A binder for this site on the DNA mismatch endonuclease Vsr, from Actinomycetes, has to cover hydrophobic side chains that lie among polar and charged ones. Helices and a neighboring strand present isoleucine, valine and alanine alongside threonine, glutamine, arginine and acidic residues. Burying the greasy parts pays, but any polar group buried with them loses its water and needs a new partner.

The binder here was a 115-residue nanobody (VHH), and each round tested one substitution on the current lead, meaning the best design up to that point. All structures and outcomes were inferred from computed models, and none was measured. Numbering runs sequentially along each chain and follows no antibody scheme.

Target sequence: MQGNRGRDTRPEIAVRSALHRAGLRYRVNFRPLTELRRTADIVFTKAKVAVFIDGCFWHGCPEHHRASHVNASYWKEKIATNKARDADTERRLQVAGWTVIRAWEHEAPDAVADRVIATVRIQM

Starting nanobody: QLQLVESGGGLVQAGGSMRLSCAASRNVDYQFSGWHRQAPGKQRELVAKIVDEYPNYADSVKGRFTISRDNTKNTVYLQMNSLKVEDTAVYYCAAILRGGSPAYWGQGTQVTVSS

Predicted structure:
């Protein structure tokens, strides 16, 4: 399976297109909470739904780095730090009444969109 | 095919309390559990929800209503205290299952608050 560096934008666009066809209005790359310096890829401010589409060219796999050197301890700590930050972000959003949807960009865009649509509409 | 059945509605005087129940036909893993209401001539509105383990409330009911879940009984509750005439509505429970699902809705239970 070949890496496709342009896929990050294509999956996001496909999800947004499906949301638009469903008649939903949203913001892109928007910060749901003013006190938290974190943006979500797709935001529904009225329904309080935040969608994160995680880049999945890597699938969370470091082999795409073409590293001939391995500082496994350093990268392991960086990945753990990023995961902890992401979990804290999700918790803070959820405590503030936001619904957080996470999807990998390798997931089928229509399936991701269906989850988002159902979640937004149940909160309107 | 999940079914949600509300119960516990009825007549209550202003200032009173009432507990609604929403029983699921089987045990499921919820992403969203919630209560909506629709007053005469108004649009349906979400009043309380649990997403994962975190409850949240509409401003109009905060401090008076409490949502909870008892997984051993497959039931989500709405405890309503200090009821006002404005709380008169049909109350619906709703759910989305973990992993993504259509929205499931109960058929509704009438709550009438008299002055």
């Amino acid at each position: 399976m070949q890496g496709n560096r342009g896929r990050d934008t294509r999956p996001e666009i496909a999800v947004r297109s499906a949301l638009h066809r469903a008649g939903l209005r949203y913001r892109v790359n928007f910060r749901p909470l003013t006190e938290l310096r974190r943006t979500a890829d797709i935001v529904f401010t009225k329904a309080k739904v935040a969608v994160f589409i995680d880049g999945c060219f890597w699938h969370g796999c470091p082999e795409h780095h073409r590293a001939s050197h391995v500082n496994a301890s350093y990268w392991k700590e960086k990945i753990a730090t990023n995961k902890a930050r992401d979990a804290d972000t999700e918790r803070r959003l959820q405590v503030a009444g936001w619904t957080v949807i996470r999807a990998w960009e390798h997931e089928a865009p229509d399936a991701v969109a269906d989850r988002v649509i159902a979640t937004v509409r149940i909160q309107m | 095919q999940l079914q949600l059945v509300e119960s516990g509605g009825g007549l209550v005087q202003a200032g009173g309390s009432m507990r609604l129940s929403c029983a699921a036909s089987r045990n499921v893993d919820y992403q969203f559990s919630g209560w909506h209401r629709q007053a005469p001539g108004k649009q349906r509105e979400l009043v309380a929800k649990i997403v994962d383990e975190y409850p949240n409330y509409a401003d109009s009911v905060k401090g008076r209503f409490t949502i909870s879940r008892d997984n051993t009984k497959n039931t989500v509750y709405l405890q309503m205290n200090s009821l006002k005439v404005e709380d008169t509505a049909v109350y619906y429970c709703a759910a989305i299952l973990r992993g993504g699902s259509p929205a499931y809705w109960g058929q509704g239970t009438q709550v009438t608050v008299s002055s």

In the starting model, the binder's Phe32, His36, Ala94, Ile96, Ala103 and Trp105 gathered around target Ile122. Binder Leu46 rested against target Gln123, while CDR2 reached across to target Gln94, Val95, Gly97 and Thr99.

## Round 1: F32W

Binder Phe32, in CDR1, lay against target Ile122 and Gln123. Placing F32W in the starting design shifted predicted binding favorably, and the variant became the current lead.

Trp32 kept that packing and added a hydrogen bond to target Gln123. A larger aromatic side chain with a polar edge probably suited this mixed surface, though the hydrogen bond itself need not have been the cause.

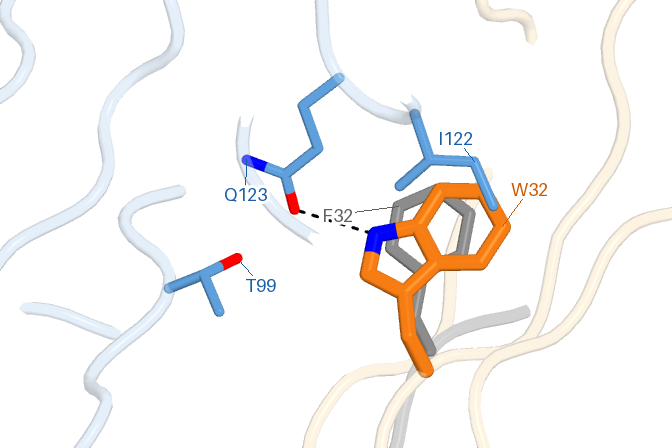
F32W beside target Thr99, Ile122 and Gln123, with the old side chain in gray, the new one in orange and target residues in blue. Throughout, dashed lines are the polar contacts of just the one model drawn; the text counts only contacts that most of the models share.

## Round 2: Q31M

Binder Gln31, also in CDR1, only grazed target Ile101. With Q31M, the modelled complex was likely no tighter or looser than with the current lead, so glutamine stayed.

Met31 packed against target Ile101 and Arg115. Meanwhile, binder Lys49 lost its hydrogen bond to the target Gly97 backbone, binder Asp52 lost its bond to target Gln94, and binder Tyr54 left target Val95. The gains and losses may have cancelled.

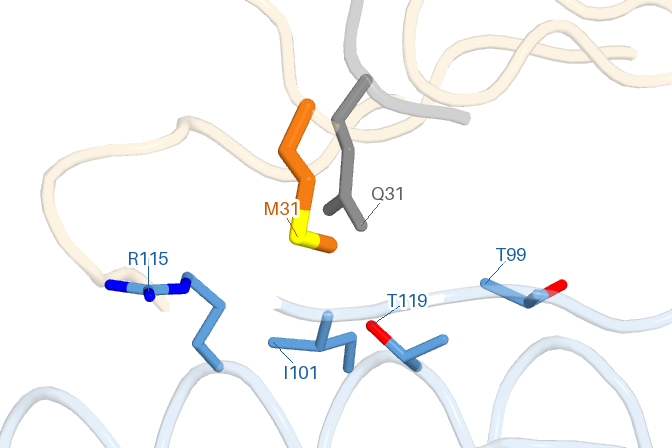
Q31M with target Thr99, Ile101, Arg115 and Thr119.

## Round 3: A103V

In the current lead, Ala103 of CDR3 made only glancing contact with target Ile122. The A103V variant looked like a worse binder in the prediction and was set aside.

Valine reached target Ala118 and Ile122, but binder Ala94 and Ile96 both came off Ile122, and binder Asn56 came off target Gly97. In this background, the extra bulk seems to have displaced its neighbors.

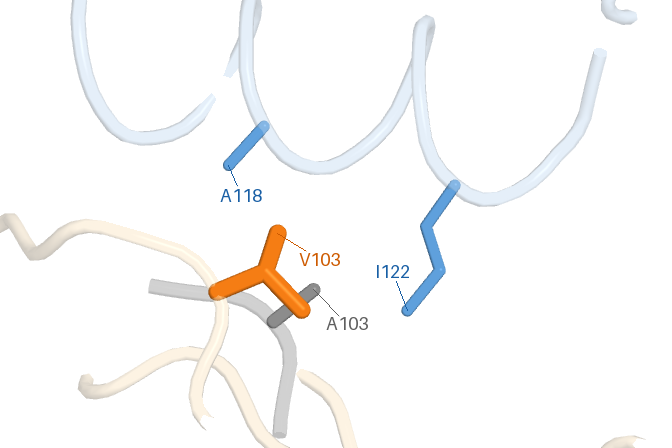
A103V next to target Ala118 and Ile122.

## Round 4: W32H

Binder Trp32 packed against target Ile122 and Gln123 and hydrogen-bonded to the latter. The change was W32H, and the computed outcome for binding was a steep decline.

His32 still touched both residues but made no hydrogen bond. Its small, polar ring probably buried much less hydrophobic surface than the indole. Tryptophan was retained.

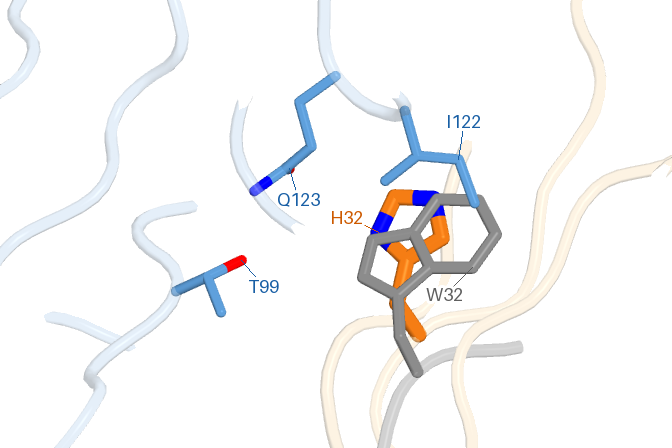
W32H with target Thr99, Ile122 and Gln123.

## Round 5: A94W

Binder Ala94, at the base of CDR3, touched target Ile122. For predicted binding, A94W was very harmful, and the current lead stood.

The variant could not be placed reliably on the target, leaving no new contacts to interpret. A plausible explanation is that an indole could not fit among the side chains already surrounding target Ile122.

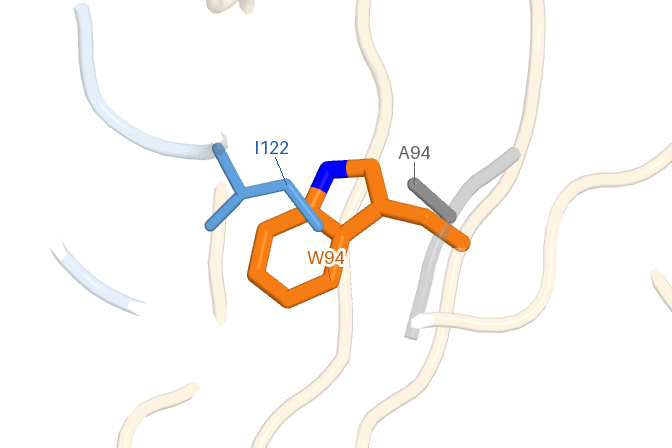
A94W near target Ile122.

## Round 6: K49L

Binder Lys49, in CDR2, hydrogen-bonded to the target's Gly97 backbone and to Gln123, against which it also packed. In the models, K49L appeared to compromise binding severely and was dropped.

No dependable binding geometry emerged. Leucine is shorter than lysine and its side chain cannot donate hydrogen bonds, so it presumably could not bridge these polar groups.

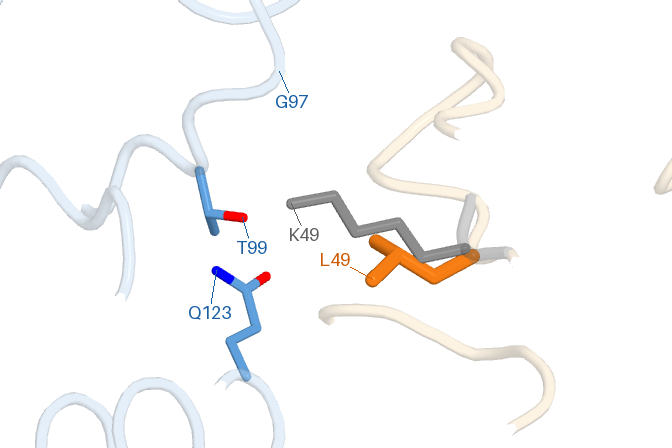
K49L laid onto the earlier design's pose, with target Gly97, Thr99 and Gln123.

## Round 7: A94M

Binder Ala94 offered just a methyl group to target Ile122. Placed in the current lead, A94M shifted predicted binding sharply for the worse, so alanine remained.

The arrangement of the complex was again uncertain. Flexible methionine failed much as rigid tryptophan had, which suggests that there was simply little room here.

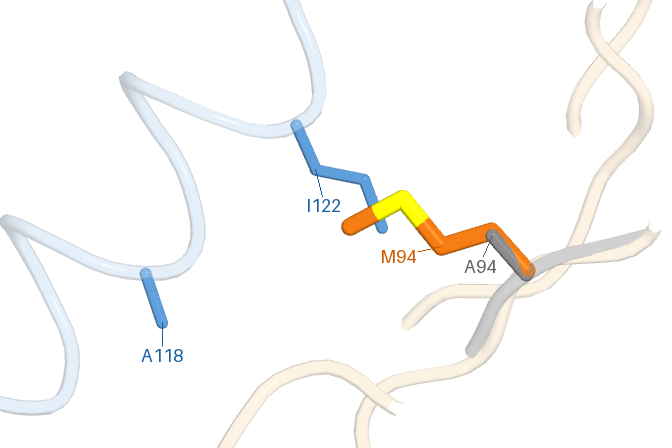
A94M superimposed on the earlier design's pose, with target Ala118 and Ile122.

## Round 8: I96Y

Binder Ile96, in CDR3, sat against Ala118, Thr119 and Ile122 on a target helix. The complex bearing I96Y was predicted to be far looser than with the current lead, and the substitution was discarded.

The modelling gave no trustworthy placement. A long, flat phenol may have been a poor match for a space that held a compact, branched side chain.

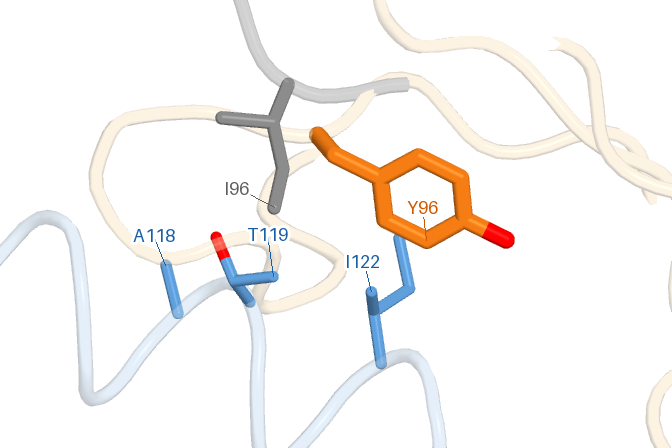
I96Y laid onto the earlier design's pose, with target Ala118, Thr119 and Ile122.

## Round 9: Q31W

Binder Gln31 still only brushed target Ile101. The Q31W variant looked like a better binder in the prediction and became the current lead, carrying F32W/Q31W.

Trp31 packed against target Ile101 and Arg115 and hydrogen-bonded to target Thr119. The bonds from binder Lys49 to the target Gly97 backbone and from binder Asp52 to target Gln94 disappeared. Methionine had reached the same packing partners without benefit, so the indole's broad face or its ability to donate a hydrogen bond probably made the difference.

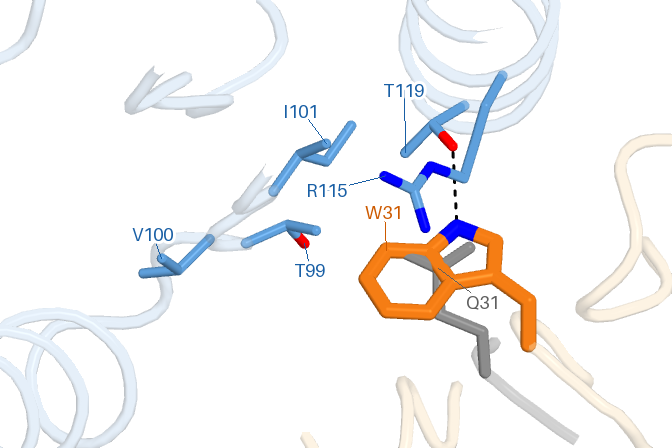
Q31W among target Thr99, Val100, Ile101, Arg115 and Thr119.

## Round 10: A103V

Binder Ala103 remained at the fringe of target Ile122. A103V was made again, now alongside Trp31, and the computed outcome for binding was an improvement. The current lead became F32W/Q31W/A103V.

Val103 again packed against target Ala118 and Ile122, and binder Ile96 again left Ile122. This time binder Ser101 settled against target Asp114 and Arg115, while binder Trp31 exchanged its hydrogen bond to target Thr119 for packing. Only position 31 distinguished this variant from that of round 3, so Trp31 may have seated the binder in a way that accommodated valine. A substitution's value can depend on its background.

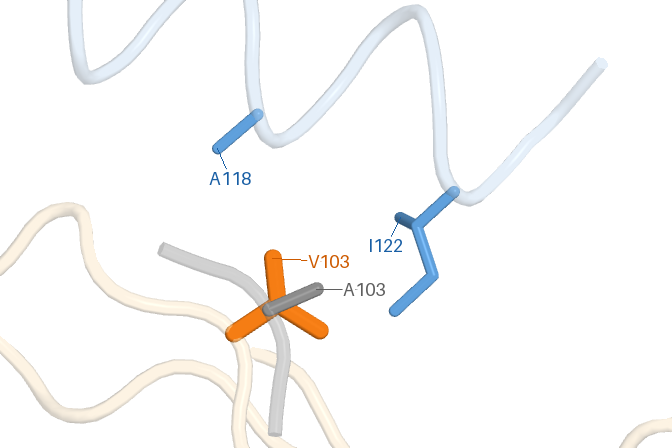
A103V with target Ala118 and Ile122.

## Round 11: S101R

Binder Ser101, in CDR3, rested on target Asp114 and Arg115. According to the models, S101R appeared to compromise binding, and serine was kept.

Arg101 packed against target Asp114 and formed a salt bridge with it, but lost contact with target Arg115. Exposed salt bridges often gain little over solvation by water, and the neighboring positive charge may have added a cost.

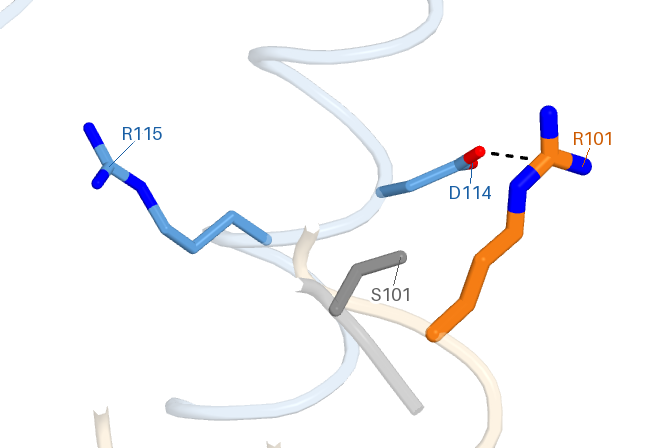
S101R beside target Asp114 and Arg115.

## Round 12: W32Y

Binder Trp32 still covered target Ile122 and Gln123, with a hydrogen bond to the glutamine. Putting W32Y into the current lead left predicted binding about where it was, so tryptophan stayed.

Tyr32 packed only against target Ile122. Binder His36 lost its hydrogen bond to that residue's backbone, and binder Lys49 lost one to target Thr99. Possibly in compensation, binder Trp31 touched target Arg115 and switched to hydrogen bonding with target Thr119, which binder Ile96 now contacted. The bond from position 32 to target Gln123 was apparently dispensable given another large aromatic with a polar group.

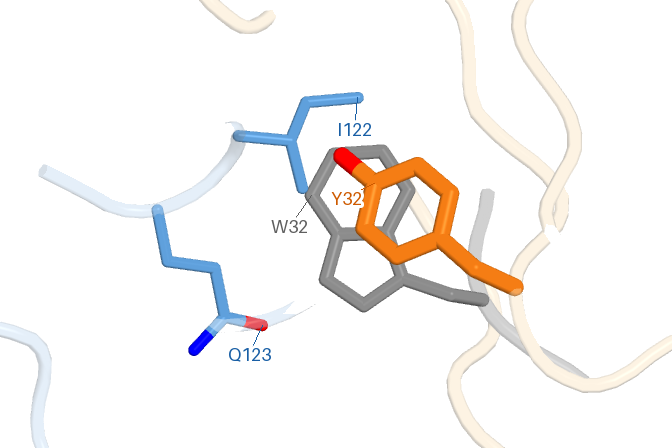
W32Y with target Ile122 and Gln123.

## Round 13: W32E

W32E put a carboxylate where the binder's indole had met target Ile122 and Gln123. For predicted binding this was very harmful, and it was not carried forward.

Glu32 hydrogen-bonded to target Thr119 but left both former partners. The binder shifted on the target, and its His36 lost the bond to the target Ile122 backbone. A charged side chain probably could not replace aromatic cover over this hydrophobic spot.

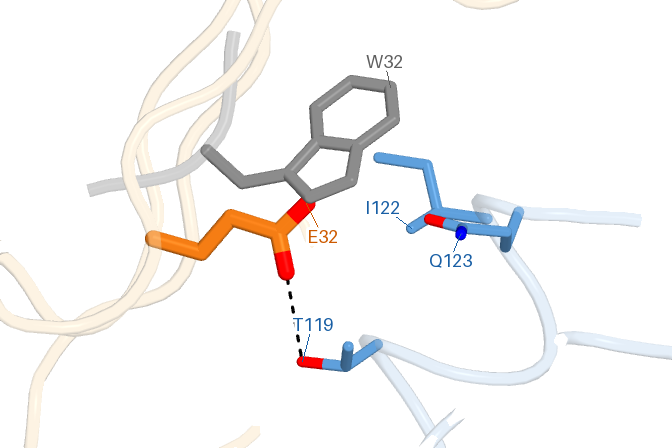
W32E with target Thr119, Ile122 and Gln123.

## Round 14: K49H

By now, binder Lys49 hydrogen-bonded to target Thr99 and Gln123 and packed against the latter. With K49H, the modelled complex was likely much looser than with the current lead, which kept its lysine.

His49 preserved the interactions with target Gln123 but missed Thr99. Binder Tyr54 also came off target Val95, and binder Ser101 off target Asp114 and Arg115. Taken with the leucine result, this suggests that the position needed both reach and a donor at the tip, perhaps with a positive charge.

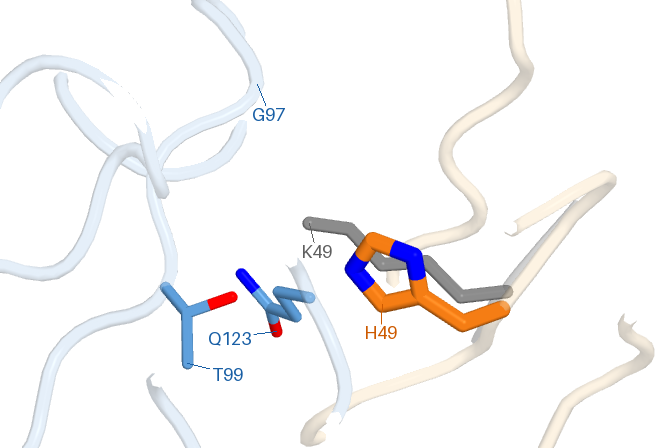
K49H near target Gly97, Thr99 and Gln123.

## Round 15: Y54E

Binder Tyr54, in CDR2, lay across target Gln94 and Val95. The Y54E variant was modelled as a worse binder than the current lead and was passed over.

Glu54 scarcely reached target Gln94. Among other rearrangements, binder Ser101 lost its packing and binder Arg98 came near the like charge of target Arg115. The simplest reading is that glutamate could not supply the ring's broad contact with the helix.

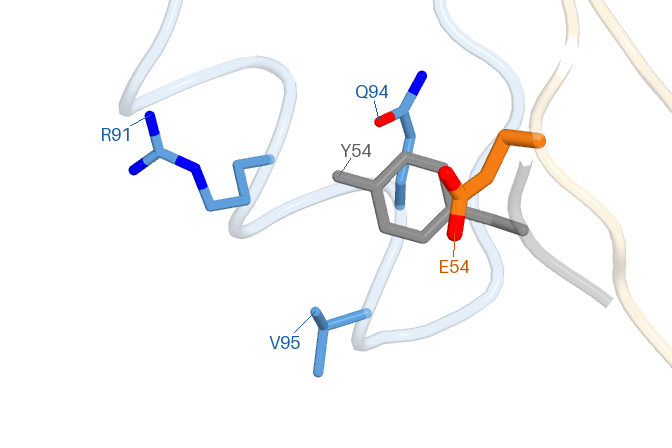
Y54E with target Arg91, Gln94 and Val95.

## Round 16: D52R

Binder Asp52, in CDR2, sat close to another negative charge, target Glu90. The change was D52R, and the predicted outcome for binding was a decline, so aspartate stayed.

Arg52 formed a salt bridge with target Glu90. However, binder Tyr54 left target Val95, binder Ser101 left target Asp114, and binder Trp31 traded packing for a hydrogen bond at target Thr119. Accommodating the long side chain may have cost more than the charge pair returned.

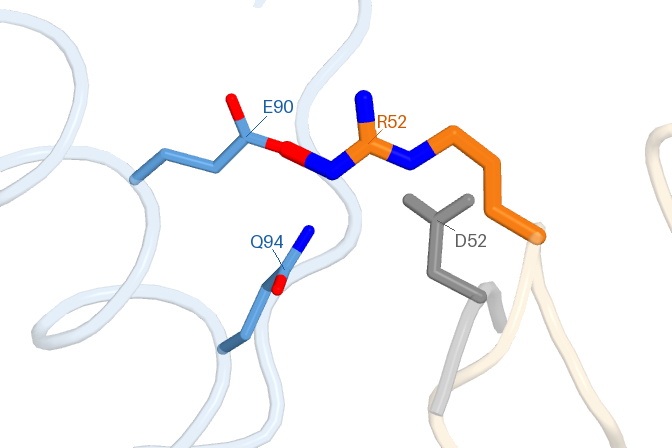
D52R beside target Glu90 and Gln94.

## Round 17: D52I

D52I replaced the same binder aspartate, near target Glu90, with an uncharged side chain. In the prediction it appeared to compromise binding, and the current lead was unchanged.

Ile52 found no consistent partner on the target. Binder Tyr54 again lost target Val95, and binder Ser101 lost target Asp114 and Arg115. Since neither reversing nor removing the charge helped, aspartate may have supported the shape of CDR2, although the contacts do not establish that.

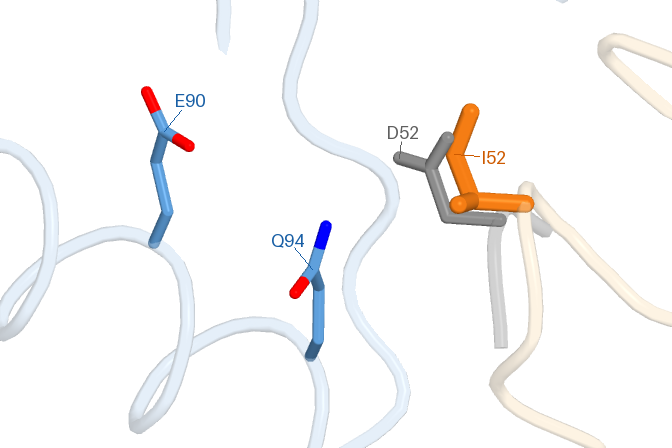
D52I with target Glu90 and Gln94.

## Round 18: W32F

W32F restored the starting residue where binder Trp32 packed against target Ile122 and Gln123 and hydrogen-bonded to Gln123. For computed binding it was very harmful, and tryptophan was kept.

Phe32 touched only target Ile122. Binder Tyr54 and Ser101 lost target Val95 and Asp114, respectively, although binder Trp31 and Tyr54 gained hydrogen bonds. Tyrosine had made the same direct contact without a penalty, so the contacts do not fully explain the gap. The extra reach or polarity of tyrosine and tryptophan may have mattered.

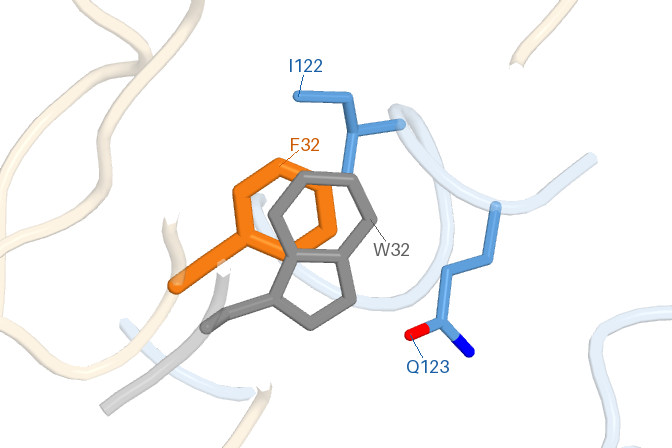
W32F next to target Ile122 and Gln123.

## What the predictions favor

The best design overall carried Q31W/F32W/A103V. It had a confidently modelled interface and was predicted to bind far better than the starting nanobody.

Final sequence: QLQLVESGGGLVQAGGSMRLSCAASRNVDYWWSGWHRQAPGKQRELVAKIVDEYPNYADSVKGRFTISRDNTKNTVYLQMNSLKVEDTAVYYCAAILRGGSPVYWGQGTQVTVSS

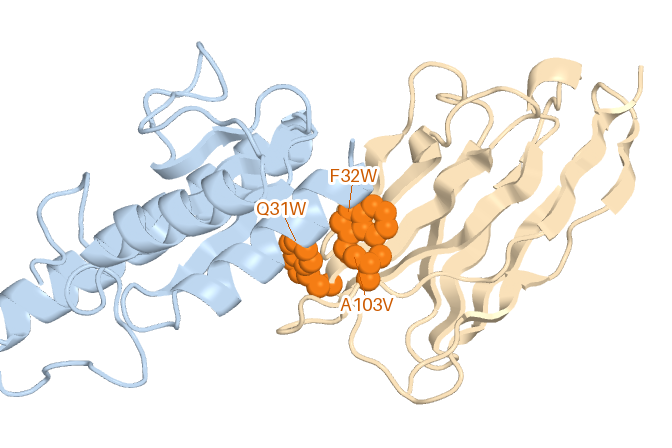
The whole final complex, with the target in pale blue, the binder in pale orange and the Q31W/F32W/A103V side chains as orange spheres.

The predictions favor a close-fitting, largely hydrophobic cup around target Ile122 and Ala118, built from binder Trp32, His36, Ile96, Val103 and Trp105. Binder position 32 wants a large aromatic with a polar group, either tryptophan or tyrosine, and position 31 favors tryptophan spanning target Thr99, Ile101 and Thr119. Valine at binder position 103 helped only once Trp31 was present. Binder His36, Leu46, Val51 and Trp105 contacted the target but were never varied, so their preferences remain unknown.

Around that core, the models favor a binder with Lys49 bridging target Thr99 and Gln123, and Tyr54 lying on target Gln94 and Val95. They also prefer the binder's short, polar Asp52 and Ser101 to the replacements tried.

On the binder, they argue against bulk at position 94, tyrosine at 96, leucine or histidine at 49, glutamate at 54, and smaller rings or an acid at 32. They also caution against judging a substitution by its salt bridge, since arginine formed one at both 52 and 101 and each time lost packing and predicted affinity.